# Substitutions in a nanobody against an archaeal FeoA family protein

This site on an archaeal FeoA family protein posed a problem of mixed chemistry. Nonpolar side chains on its strands lay among acidic residues, with arginines in the surrounding loops. A binder had to cover the greasy surface while compensating any charged group that it cut off from water.

Target sequence: MRRLHELKPGTKAIVLDVEGNTTLKRKLLGMGLTRGAEVRIVRNAPLKDPMEIEVRRYRLTLRKAEAEKVIVEVRE

Starting binder, a 123-residue nanobody: EVQLVESGGGLVQPGGSLTLSCAASGFTVSTNRMAWYRQAPGKKRELVAYILRDGWTYYMDSVKGRFTISRDNAKNSVYLQMNSLRAEDTAVYYCAKVELIRSGSRLNPRLYWGQGTLVTVSS

In silico complex, binder last:
Amino acid sequence: MRRLHELKPGTKAIVLDVEGNTTLKRKLLGMGLTRGAEVRIVRNAPLKDPMEIEVRRYRLTLRKAEAEKVIVEVRE
Amino acid sequence: EVQLVESGGGLVQPGGSLTLSCAASGFTVSTNRMAWYRQAPGKKRELVAYILRDGWTYYMDSVKGRFTISRDNAKNSVYLQMNSLRAEDTAVYYCAKVELIRSGSRLNPRLYWGQGTLVTVSS
């Protein structure tokens, strides 16, 4: 298990858990980052903030602080 | 001290069934995130099944419909029921407690492992 923020471009993963305050959880849920969701890392900015991911055919931009609250299991 | 002791592994024919058990001490199973992992020779340890505190479960695709994770609060134990076993299921199976440890503003997952139980599926 790893945080979403740690993943390199091209990596696929499954969302296992989302931690954070209620506002953050609602934001991430609205973006489709729910338990069981598949994600793929599209690219990172040079400082890994922000990052672009693909979820359910949509590309989303996450800040480092948001991605650090998403726990994933890597799929290759 | 967190301790996890797996049992129930053994030799079984393809199509057979086994029940793995994980006896936990030092924490309460029903209020924790629990998992089964497996490691085949020459492969990385992989998540097989996962159960959250609220009972939500996840299974890897290759075991869905064949394996079931469950808990028994009275025995403080976690189980993995494995049905329709295949040669590809041969591995050392590990019970794990998953803890999210706060480090400043970050949450870091930490896994506590048992010693494992060997499952061999062979004719």

All structures and binding outcomes here were computed, not measured. Residues are numbered sequentially along each chain, without an antibody numbering scheme. Each trial was made on, and compared with, the baseline, meaning the best design up to that point.

## Trial 1: L107I and L111Y

With L107I and L111Y, the binder was predicted to bind less avidly. In its CDR3 loop, Leu107 had rested against target Glu19, while Leu111 had no stable partner. The variant could not be placed reliably on the target, so no new contacts were available to explain the decline. The starting design remained the baseline.

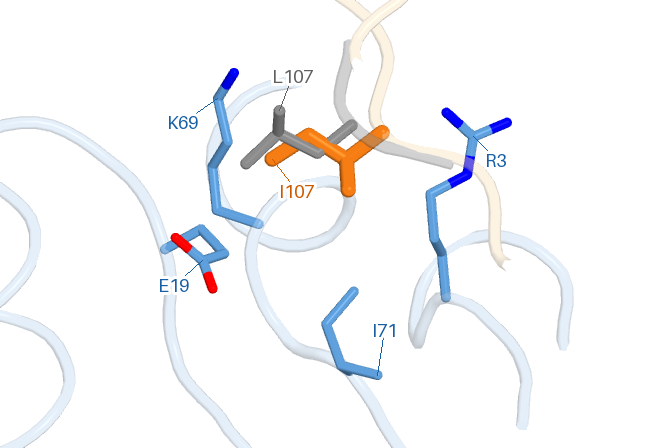
L107I near target Arg3, Glu19, Lys69 and Ile71, with the old side chain gray, the new one orange and target residues blue. Here and below, any dashes link polar atoms that lie close in one sampled model; the text follows the consensus of the predictions, so the two can differ.

## Trial 2: L52V, W56S and R106K

Next came L52V, W56S and R106K, which greatly helped predicted binding. In CDR3, Arg106 had formed a salt bridge with target Glu68 but lay near the positive Arg3 and Lys64. Lys106 gave up that bridge and lay against Arg3, away from Lys64, possibly easing repulsion.

In CDR2, Val52 kept contact with target Arg35, whereas Ser56 only grazed it, giving up tryptophan's cover of Arg35 and Gly36. Binder Asp54 lost its bridge to Arg35, but Tyr37, Tyr50 and Tyr58 gained packing against target Glu73, Asp17 and Arg35, respectively. No substitution could be credited alone, and all three entered the baseline.

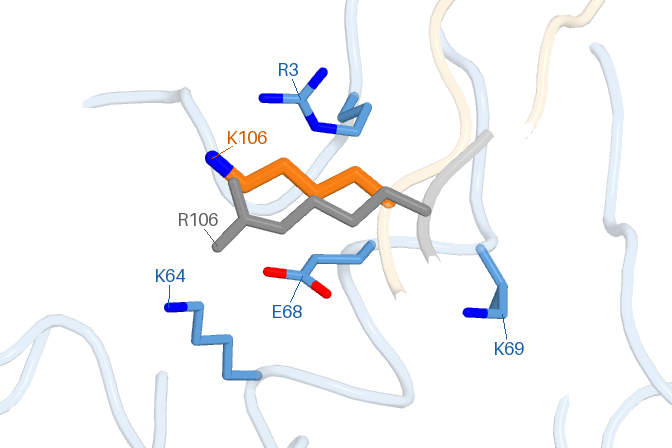
R106K with target Arg3, Lys64, Glu68 and Lys69.

## Trial 3: V52A and N108G

For V52A and N108G, the predicted call was enhanced binding. Ala52 only brushed target Asp17 and Arg35, where valine had pressed against Arg35, and Gly108 lost asparagine's hydrogen bond to target Arg3. Binder Pro109 gained contact with target Arg2, although binder Arg33 lost its bridge to Glu19. The smaller residues may have let the loops settle more comfortably, but the contacts alone did not explain the gain. Both were carried forward.

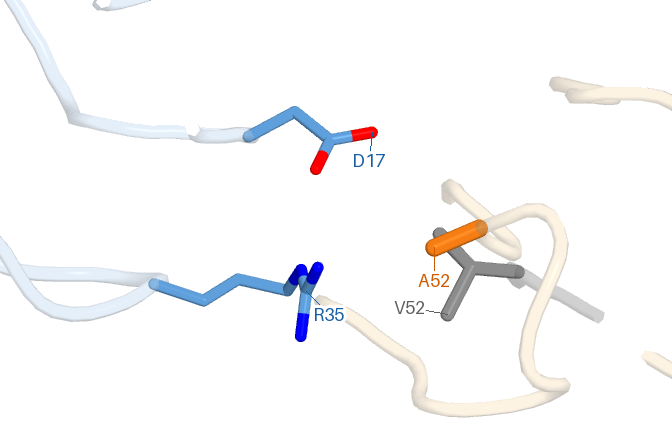
V52A with target Asp17 and Arg35.

## Trial 4: R33S and Y58H

The binder received R33S and Y58H, and the computed outcome was a large decline. Ser33, in CDR1, was short and uncharged and lost arginine's salt bridge to target Asp17. In CDR2, His58 kept tyrosine's contacts with target Leu16 and Arg35 but no longer reached Ile14 or Gly36. Either the missing charge pair or the reduced coverage could have been responsible. Neither substitution was kept.

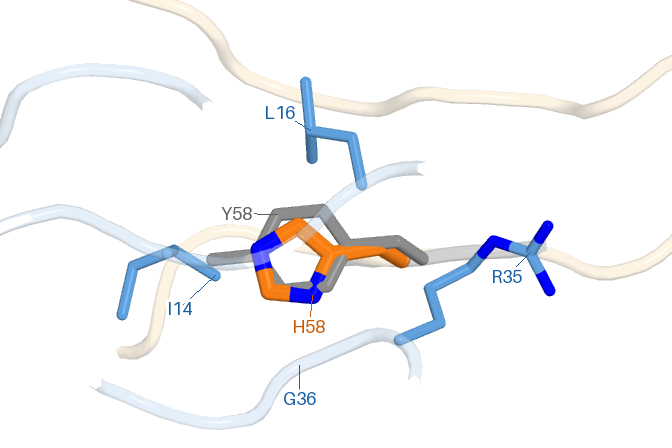
Y58H with target Ile14, Leu16, Arg35 and Gly36.

## Trial 5: V98L, I101Y and L107V

The V98L, I101Y and L107V substitutions reduced predicted affinity. These CDR3 positions kept their target partners: Leu98 met Met1, Tyr101 skimmed Arg3, and Val107 lay against Arg3 and Glu68, as leucine did in this baseline. Binder Tyr58 even gained a hydrogen bond to target Arg75. The contacts left the decline unexplained, and the baseline stood.

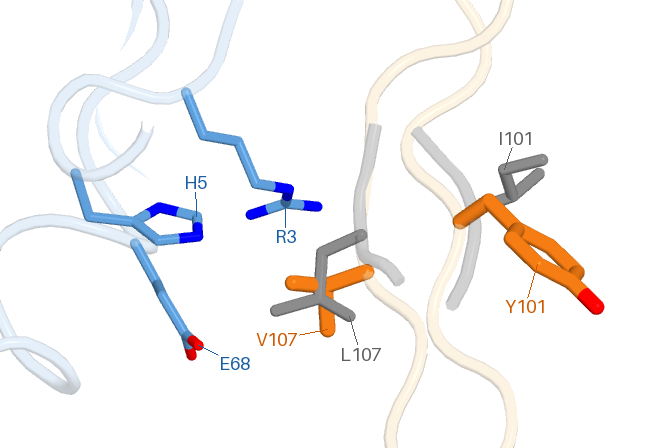
L107V and I101Y with target Arg3, His5 and Glu68.

## Trial 6: Y50K, L107Y and P109I

Carrying Y50K, L107Y and P109I, the binder was expected to bind far less readily. Tyr50 in CDR2 had covered target Met1 and Leu16 and hydrogen-bonded to Asp17. In CDR3, Leu107 had met target Arg3 and Glu68, and Pro109 had met Met1, Arg2 and Ile71. The variant gave no trustworthy binding arrangement and was dropped. Trading a broad ring for a flexible, charged lysine beside nonpolar residues was one plausible cause.

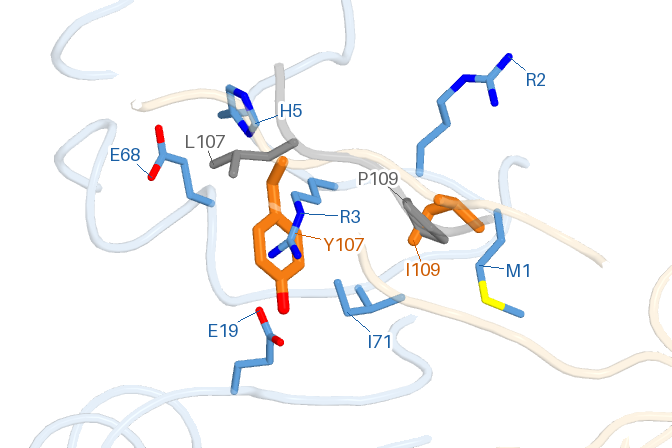
L107Y and P109I laid onto the earlier design's pose, with target Met1, Arg2, Arg3, Glu68 and Ile71.

## Trial 7: S56W and P109L

With S56W and P109L, the modelled binder bound more avidly. Ser56 had hydrogen-bonded to target Arg35; the restored tryptophan spread across Leu16, Arg35 and Gly36, while binder Tyr58 withdrew from the latter two. Leu109 kept proline's contacts with target Met1 and Ile71 but left Arg2.

Binder Asp54 regained its bridge to Arg35, Leu107 reached target Lys69, and the Gly108 backbone hydrogen-bonded to target Arg3. Broader nonpolar cover and a CDR3 freed of proline's constraint may both have contributed. This variant became the baseline.

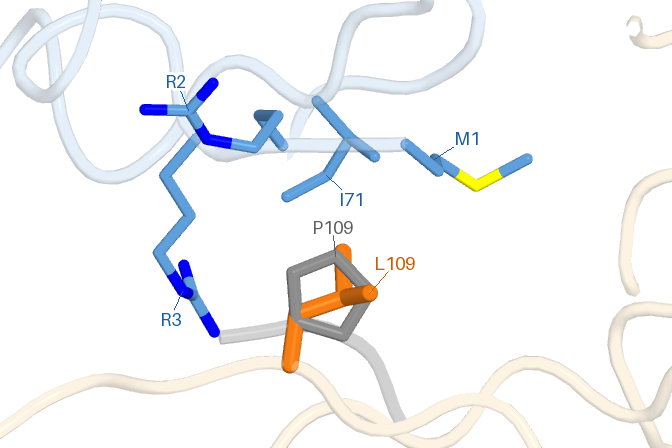
P109L with target Met1, Arg2, Arg3 and Ile71.

## Trial 8: R33K, D54Q and W56E

Together, R33K, D54Q and W56E hardly changed predicted binding. Lys33 preserved the salt bridge to target Asp17, added one to Glu19 and touched Ile71. Gln54 lost the bridge to target Arg35, and Glu56 contacted Arg35 alone, while binder Tyr58 extended over Arg35 and Gly36 again. Gains around positions 33 and 58 may have offset the losses. The baseline was retained.

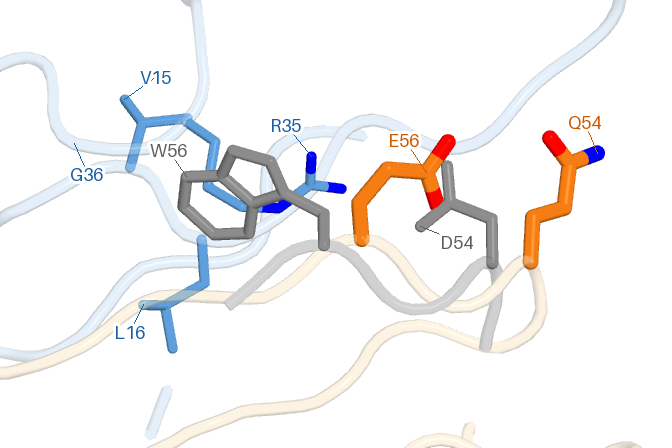
W56E and D54Q with target Val15, Leu16, Arg35 and Gly36.

## Trial 9: Y58Q and G108E

The predicted call on Y58Q and G108E was reduced binding. Gln58 still reached target Ile14 and Leu16, but a polar amide probably suited them less than an aromatic ring. Glu108 lost glycine's backbone hydrogen bond to target Arg3 and formed no salt bridge in return. Framework Tyr37 also let go of target Glu73, although binder Arg33 gained a bridge to Glu19. The pair was discarded.

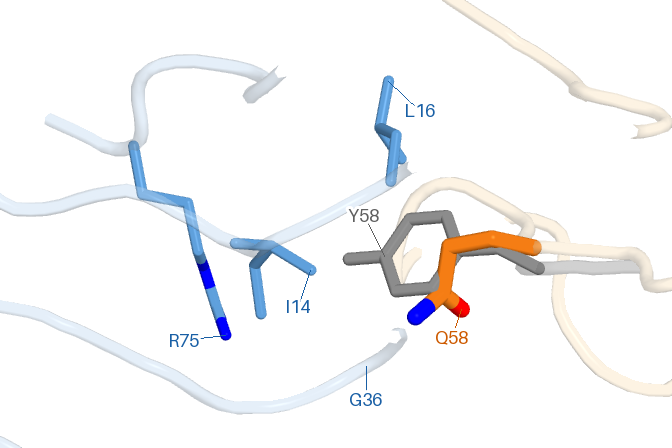
Y58Q with target Ile14, Leu16, Gly36 and Arg75.

## Trial 10: Y50R and L107Q

Y50R and L107Q were introduced, and computed binding declined steeply. Arg50 still lay against target Met1 and Leu16 and made a salt bridge with Asp17, but it also brought positive charge near Arg35. Gln107 lost leucine's contact with target Lys69. In the framework, Tyr37 parted from target Glu73 and Leu47 from Leu16. Repulsion and lost packing may have outweighed the new bridge, and the baseline stayed.

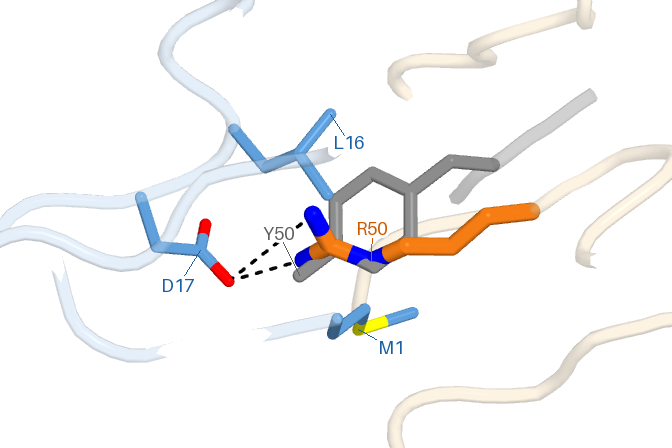
Y50R with target Met1, Leu16 and Asp17.

## Trial 11: W56Q and L109Q

The W56Q and L109Q substitutions sharply reduced modelled affinity. Gln56 hydrogen-bonded to target Arg35 but no longer covered Leu16 or Gly36, and binder Asp54 lost its bridge. Gln109 left target Ile71 and hydrogen-bonded to Glu6 and the Met1 backbone. Such bonds largely replace ones already made with water, so they probably failed to repay the lost nonpolar contact. Neither substitution was adopted.

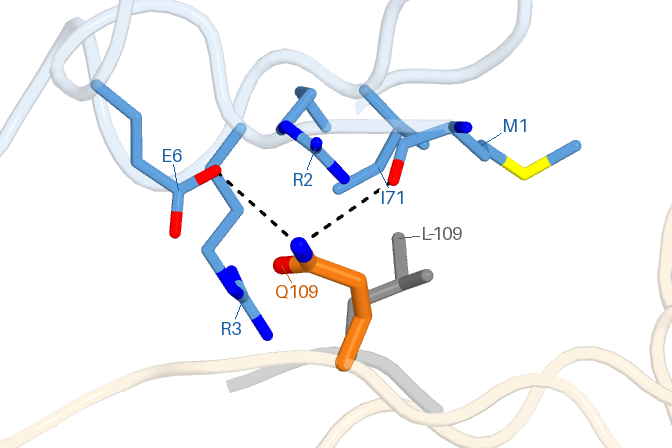
L109Q with target Met1, Arg2, Arg3, Glu6 and Ile71.

## Trial 12: R33N, G108E and L109W

After R33N, G108E and L109W, the binder was predicted to bind far less readily. The substitutions removed the charge paired with target Asp17, replaced the glycine bonded to Arg3, and put a bulky ring where leucine had met Met1 and Ile71. The complex was too uncertain to read, so lost attraction and crowding remained only possible explanations. The baseline was unchanged.

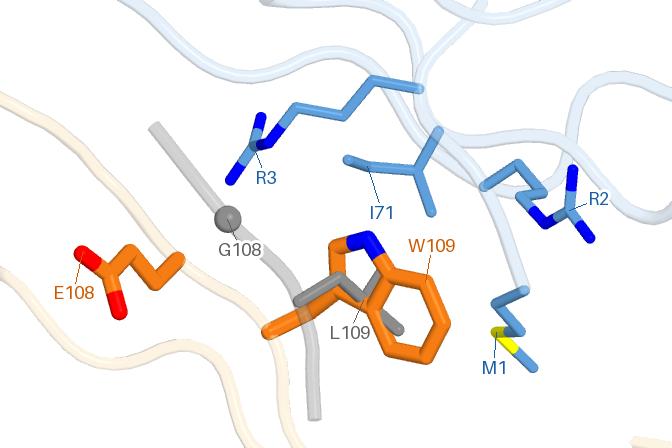
L109W and G108E with target Met1, Arg2, Arg3 and Ile71.

## Trial 13: R33L and L109D

With R33L and L109D, the binder was expected to bind much less avidly. No dependable placement emerged. On chemical grounds, leucine could not replace arginine's salt bridge to target Asp17, and aspartate would be costly to bury against target Met1 and Ile71. Either mismatch might have sufficed, and the variant was set aside.

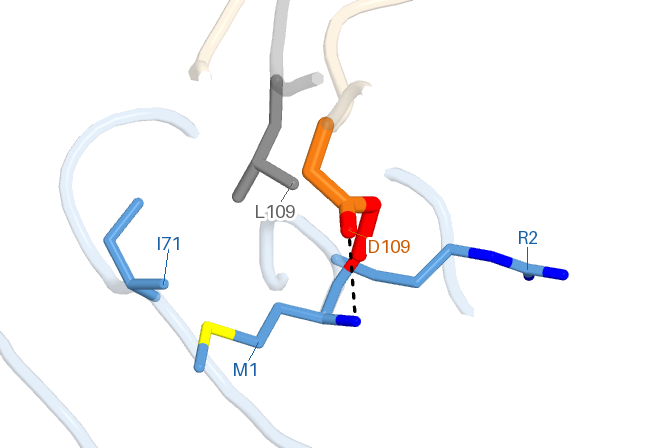
L109D with target Met1, Arg2 and Ile71.

## Trial 14: Y58W and L107I

Next were Y58W and L107I, which badly hurt predicted binding. Trp58 contacted target Ile14 and Leu16, as tyrosine had. Ile107 kept target Lys69, lost Glu68 and made a backbone hydrogen bond to Arg3, while binder Gly108 lost its own. Framework Tyr37 separated from target Glu73. A larger ring or an earlier branch in the side chain may have shifted the fit despite the similar chemistry. The baseline held.

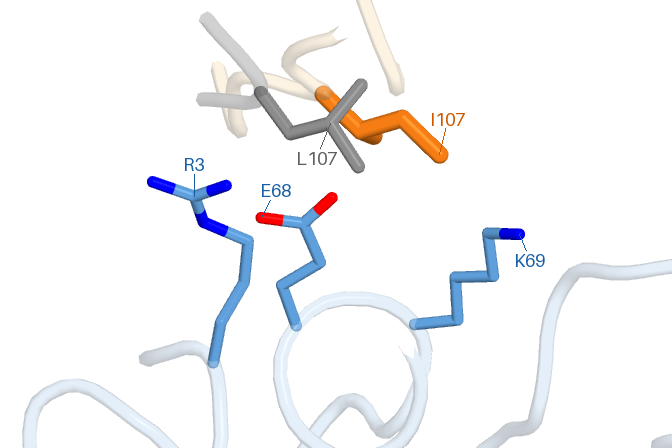
L107I with target Arg3, Glu68 and Lys69.

## Trial 15: Y50L, D54K and L100W

For Y50L, D54K and L100W, the predicted call was greatly reduced binding. The variant's position on the target was unresolved, leaving only inference. Leu50 lacked the hydroxyl for bonding to target Asp17, Lys54 reversed a charge that had paired with Arg35, and Trp100 added bulk where the CDR3 leucine had fitted against Glu19 and Ile71. None was carried forward.

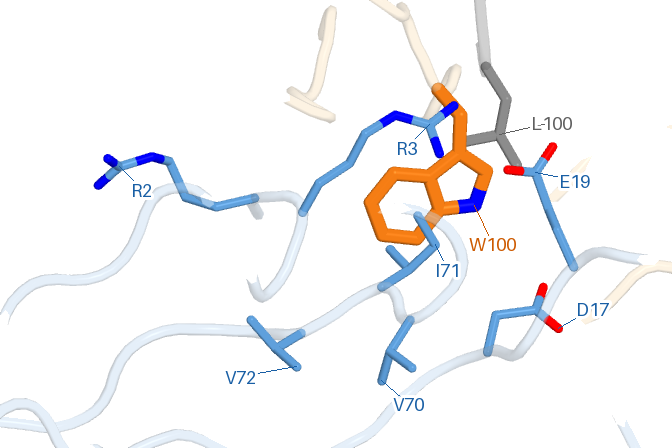
L100W laid onto the earlier design's pose, with target Arg3, Asp17, Glu19 and Ile71.

## Trial 16: W56F and L100Y

The binder received W56F and L100Y, and the computed outcome was a decline. The smaller Phe56 ring retained target Arg35 but missed Leu16 and Gly36. Tyr100 kept target Glu19 and Ile71 and added a hydrogen bond to Asp17. Framework Tyr37 and Leu47 lost their respective contacts with target Glu73 and Leu16, so the cost may have lain in looser packing across that face. The pair was dropped.

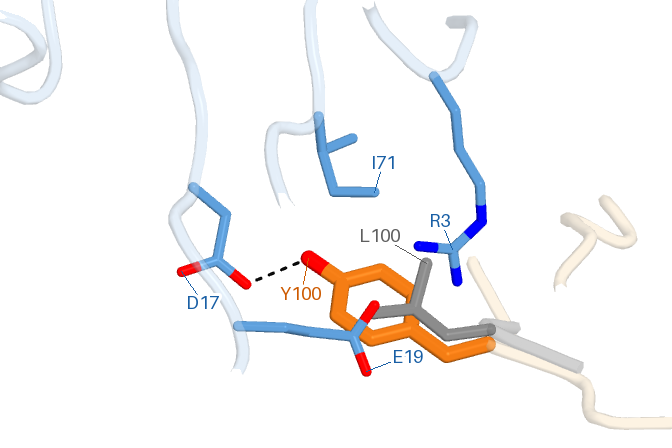
L100Y with target Arg3, Asp17, Glu19 and Ile71.

## Trial 17: L100Y, I101S and S105D

The L100Y, I101S and S105D substitutions were roughly neutral for predicted affinity. Tyr100 again hydrogen-bonded to target Asp17, but binder Tyr50 lost its bond to that residue. Ser101, like isoleucine, scarcely reached target Arg3, and position 105 had no lasting partner before or after. Tyrosine thus seemed tolerable at 100, pointing tentatively to W56F in the preceding decline. The baseline was retained.

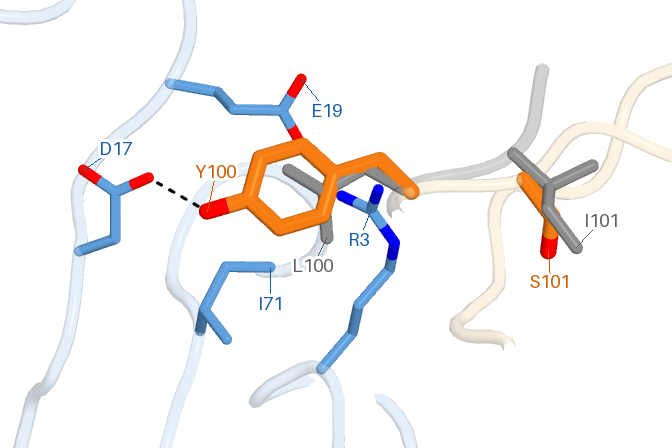
L100Y and I101S with target Arg3, Asp17, Glu19 and Ile71.

## Trial 18: Y50V, L100G and L107Y

Bearing Y50V, L100G and L107Y, the modelled binder bound far less readily. Val50 retained target Met1 but lost Leu16 and the hydrogen bond to Asp17. Gly100 had no side chain to cover target Glu19 and Ile71, and Tyr107 lost Lys69. Binder Tyr37, Leu47 and Trp56 also shed packing, suggesting a widespread loss of fit. The variant was not kept.

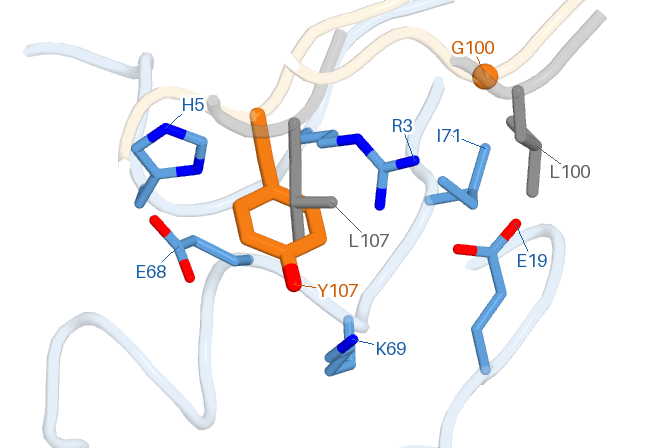
L107Y and L100G with target Arg3, Glu19, Glu68, Lys69 and Ile71.

## Trial 19: I101L, K106R and L109I

With I101L, K106R and L109I, the binder was predicted to bind about as before. Leu101 stayed at the fringe of target Arg3, and neither lysine nor arginine at 106 engaged the target consistently in this background. Ile109 preserved contact with target Met1 and Ile71 and added Arg2 and Arg3, apparently an adequate stand-in for leucine. The baseline stood.

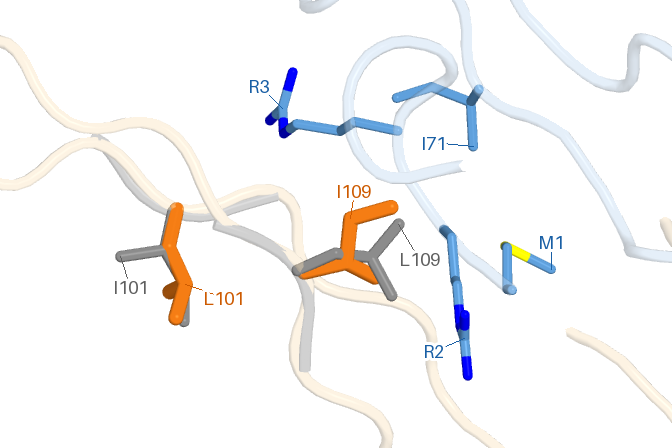
L109I and I101L with target Met1, Arg2, Arg3 and Ile71.

## The design with L52A, R106K, N108G and P109L

The best design overall came from trial 7. It differed from the start by L52A, R106K, N108G and P109L, with position 56 back at tryptophan. Its predicted binding was far better than the start's, and its interface was modelled with confidence.

Final sequence: EVQLVESGGGLVQPGGSLTLSCAASGFTVSTNRMAWYRQAPGKKRELVAYIARDGWTYYMDSVKGRFTISRDNAKNSVYLQMNSLRAEDTAVYYCAKVELIRSGSKLGLRLYWGQGTLVTVSS

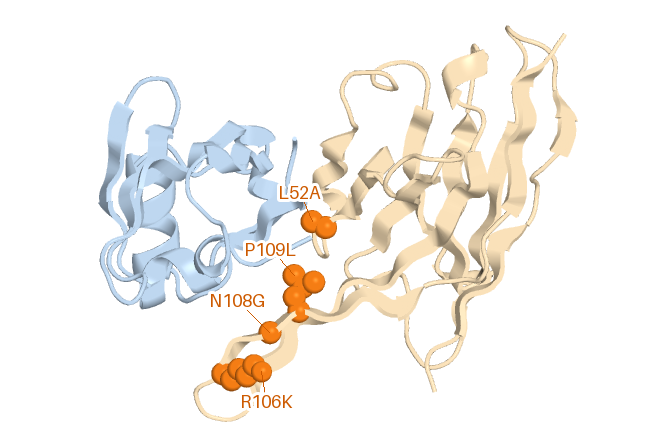
The whole final complex, with the target pale blue, the binder pale orange and side chains that differ from the start as orange spheres.

## What this target wants from a binder

Every trial combined substitutions, so preferences at single positions remained inferences. Over the target's Met1, Ile14 and Leu16, the predictions favored binder Tyr50 and Tyr58, with Tyr50 also bonding to target Asp17. Every variant replacing either tyrosine fared worse. They also favored a positive side chain, arginine or lysine, at binder position 33 opposite Asp17. Framework Tyr37 and Leu47 supported this face at target Glu73 and Leu16, and Asp61 paired with target Arg75. Around target Arg35, the best design used Ala52, Asp54 and Trp56, though this region accepted some other combinations.

In CDR3, the predictions favored medium-sized nonpolar side chains: valine at 98 against target Met1, leucine at 100 against Glu19 and Ile71, leucine at 107 against Arg3, Glu68 and Lys69, and leucine or isoleucine at 109 against Met1 and Ile71. Glycine suited 108, tyrosine appeared tolerable at 100, and positions 101, 105 and 106 seemed more permissive in the final background.

The predictions argued against removing the charge at 33, placing a positive or aliphatic residue at 50, using glycine or tryptophan at 100, putting glutamate at 108, or making 109 polar or very bulky. Even conservative replacements of Leu107 appeared only in poorer variants, and a new hydrogen bond or salt bridge did not reliably make up for lost packing.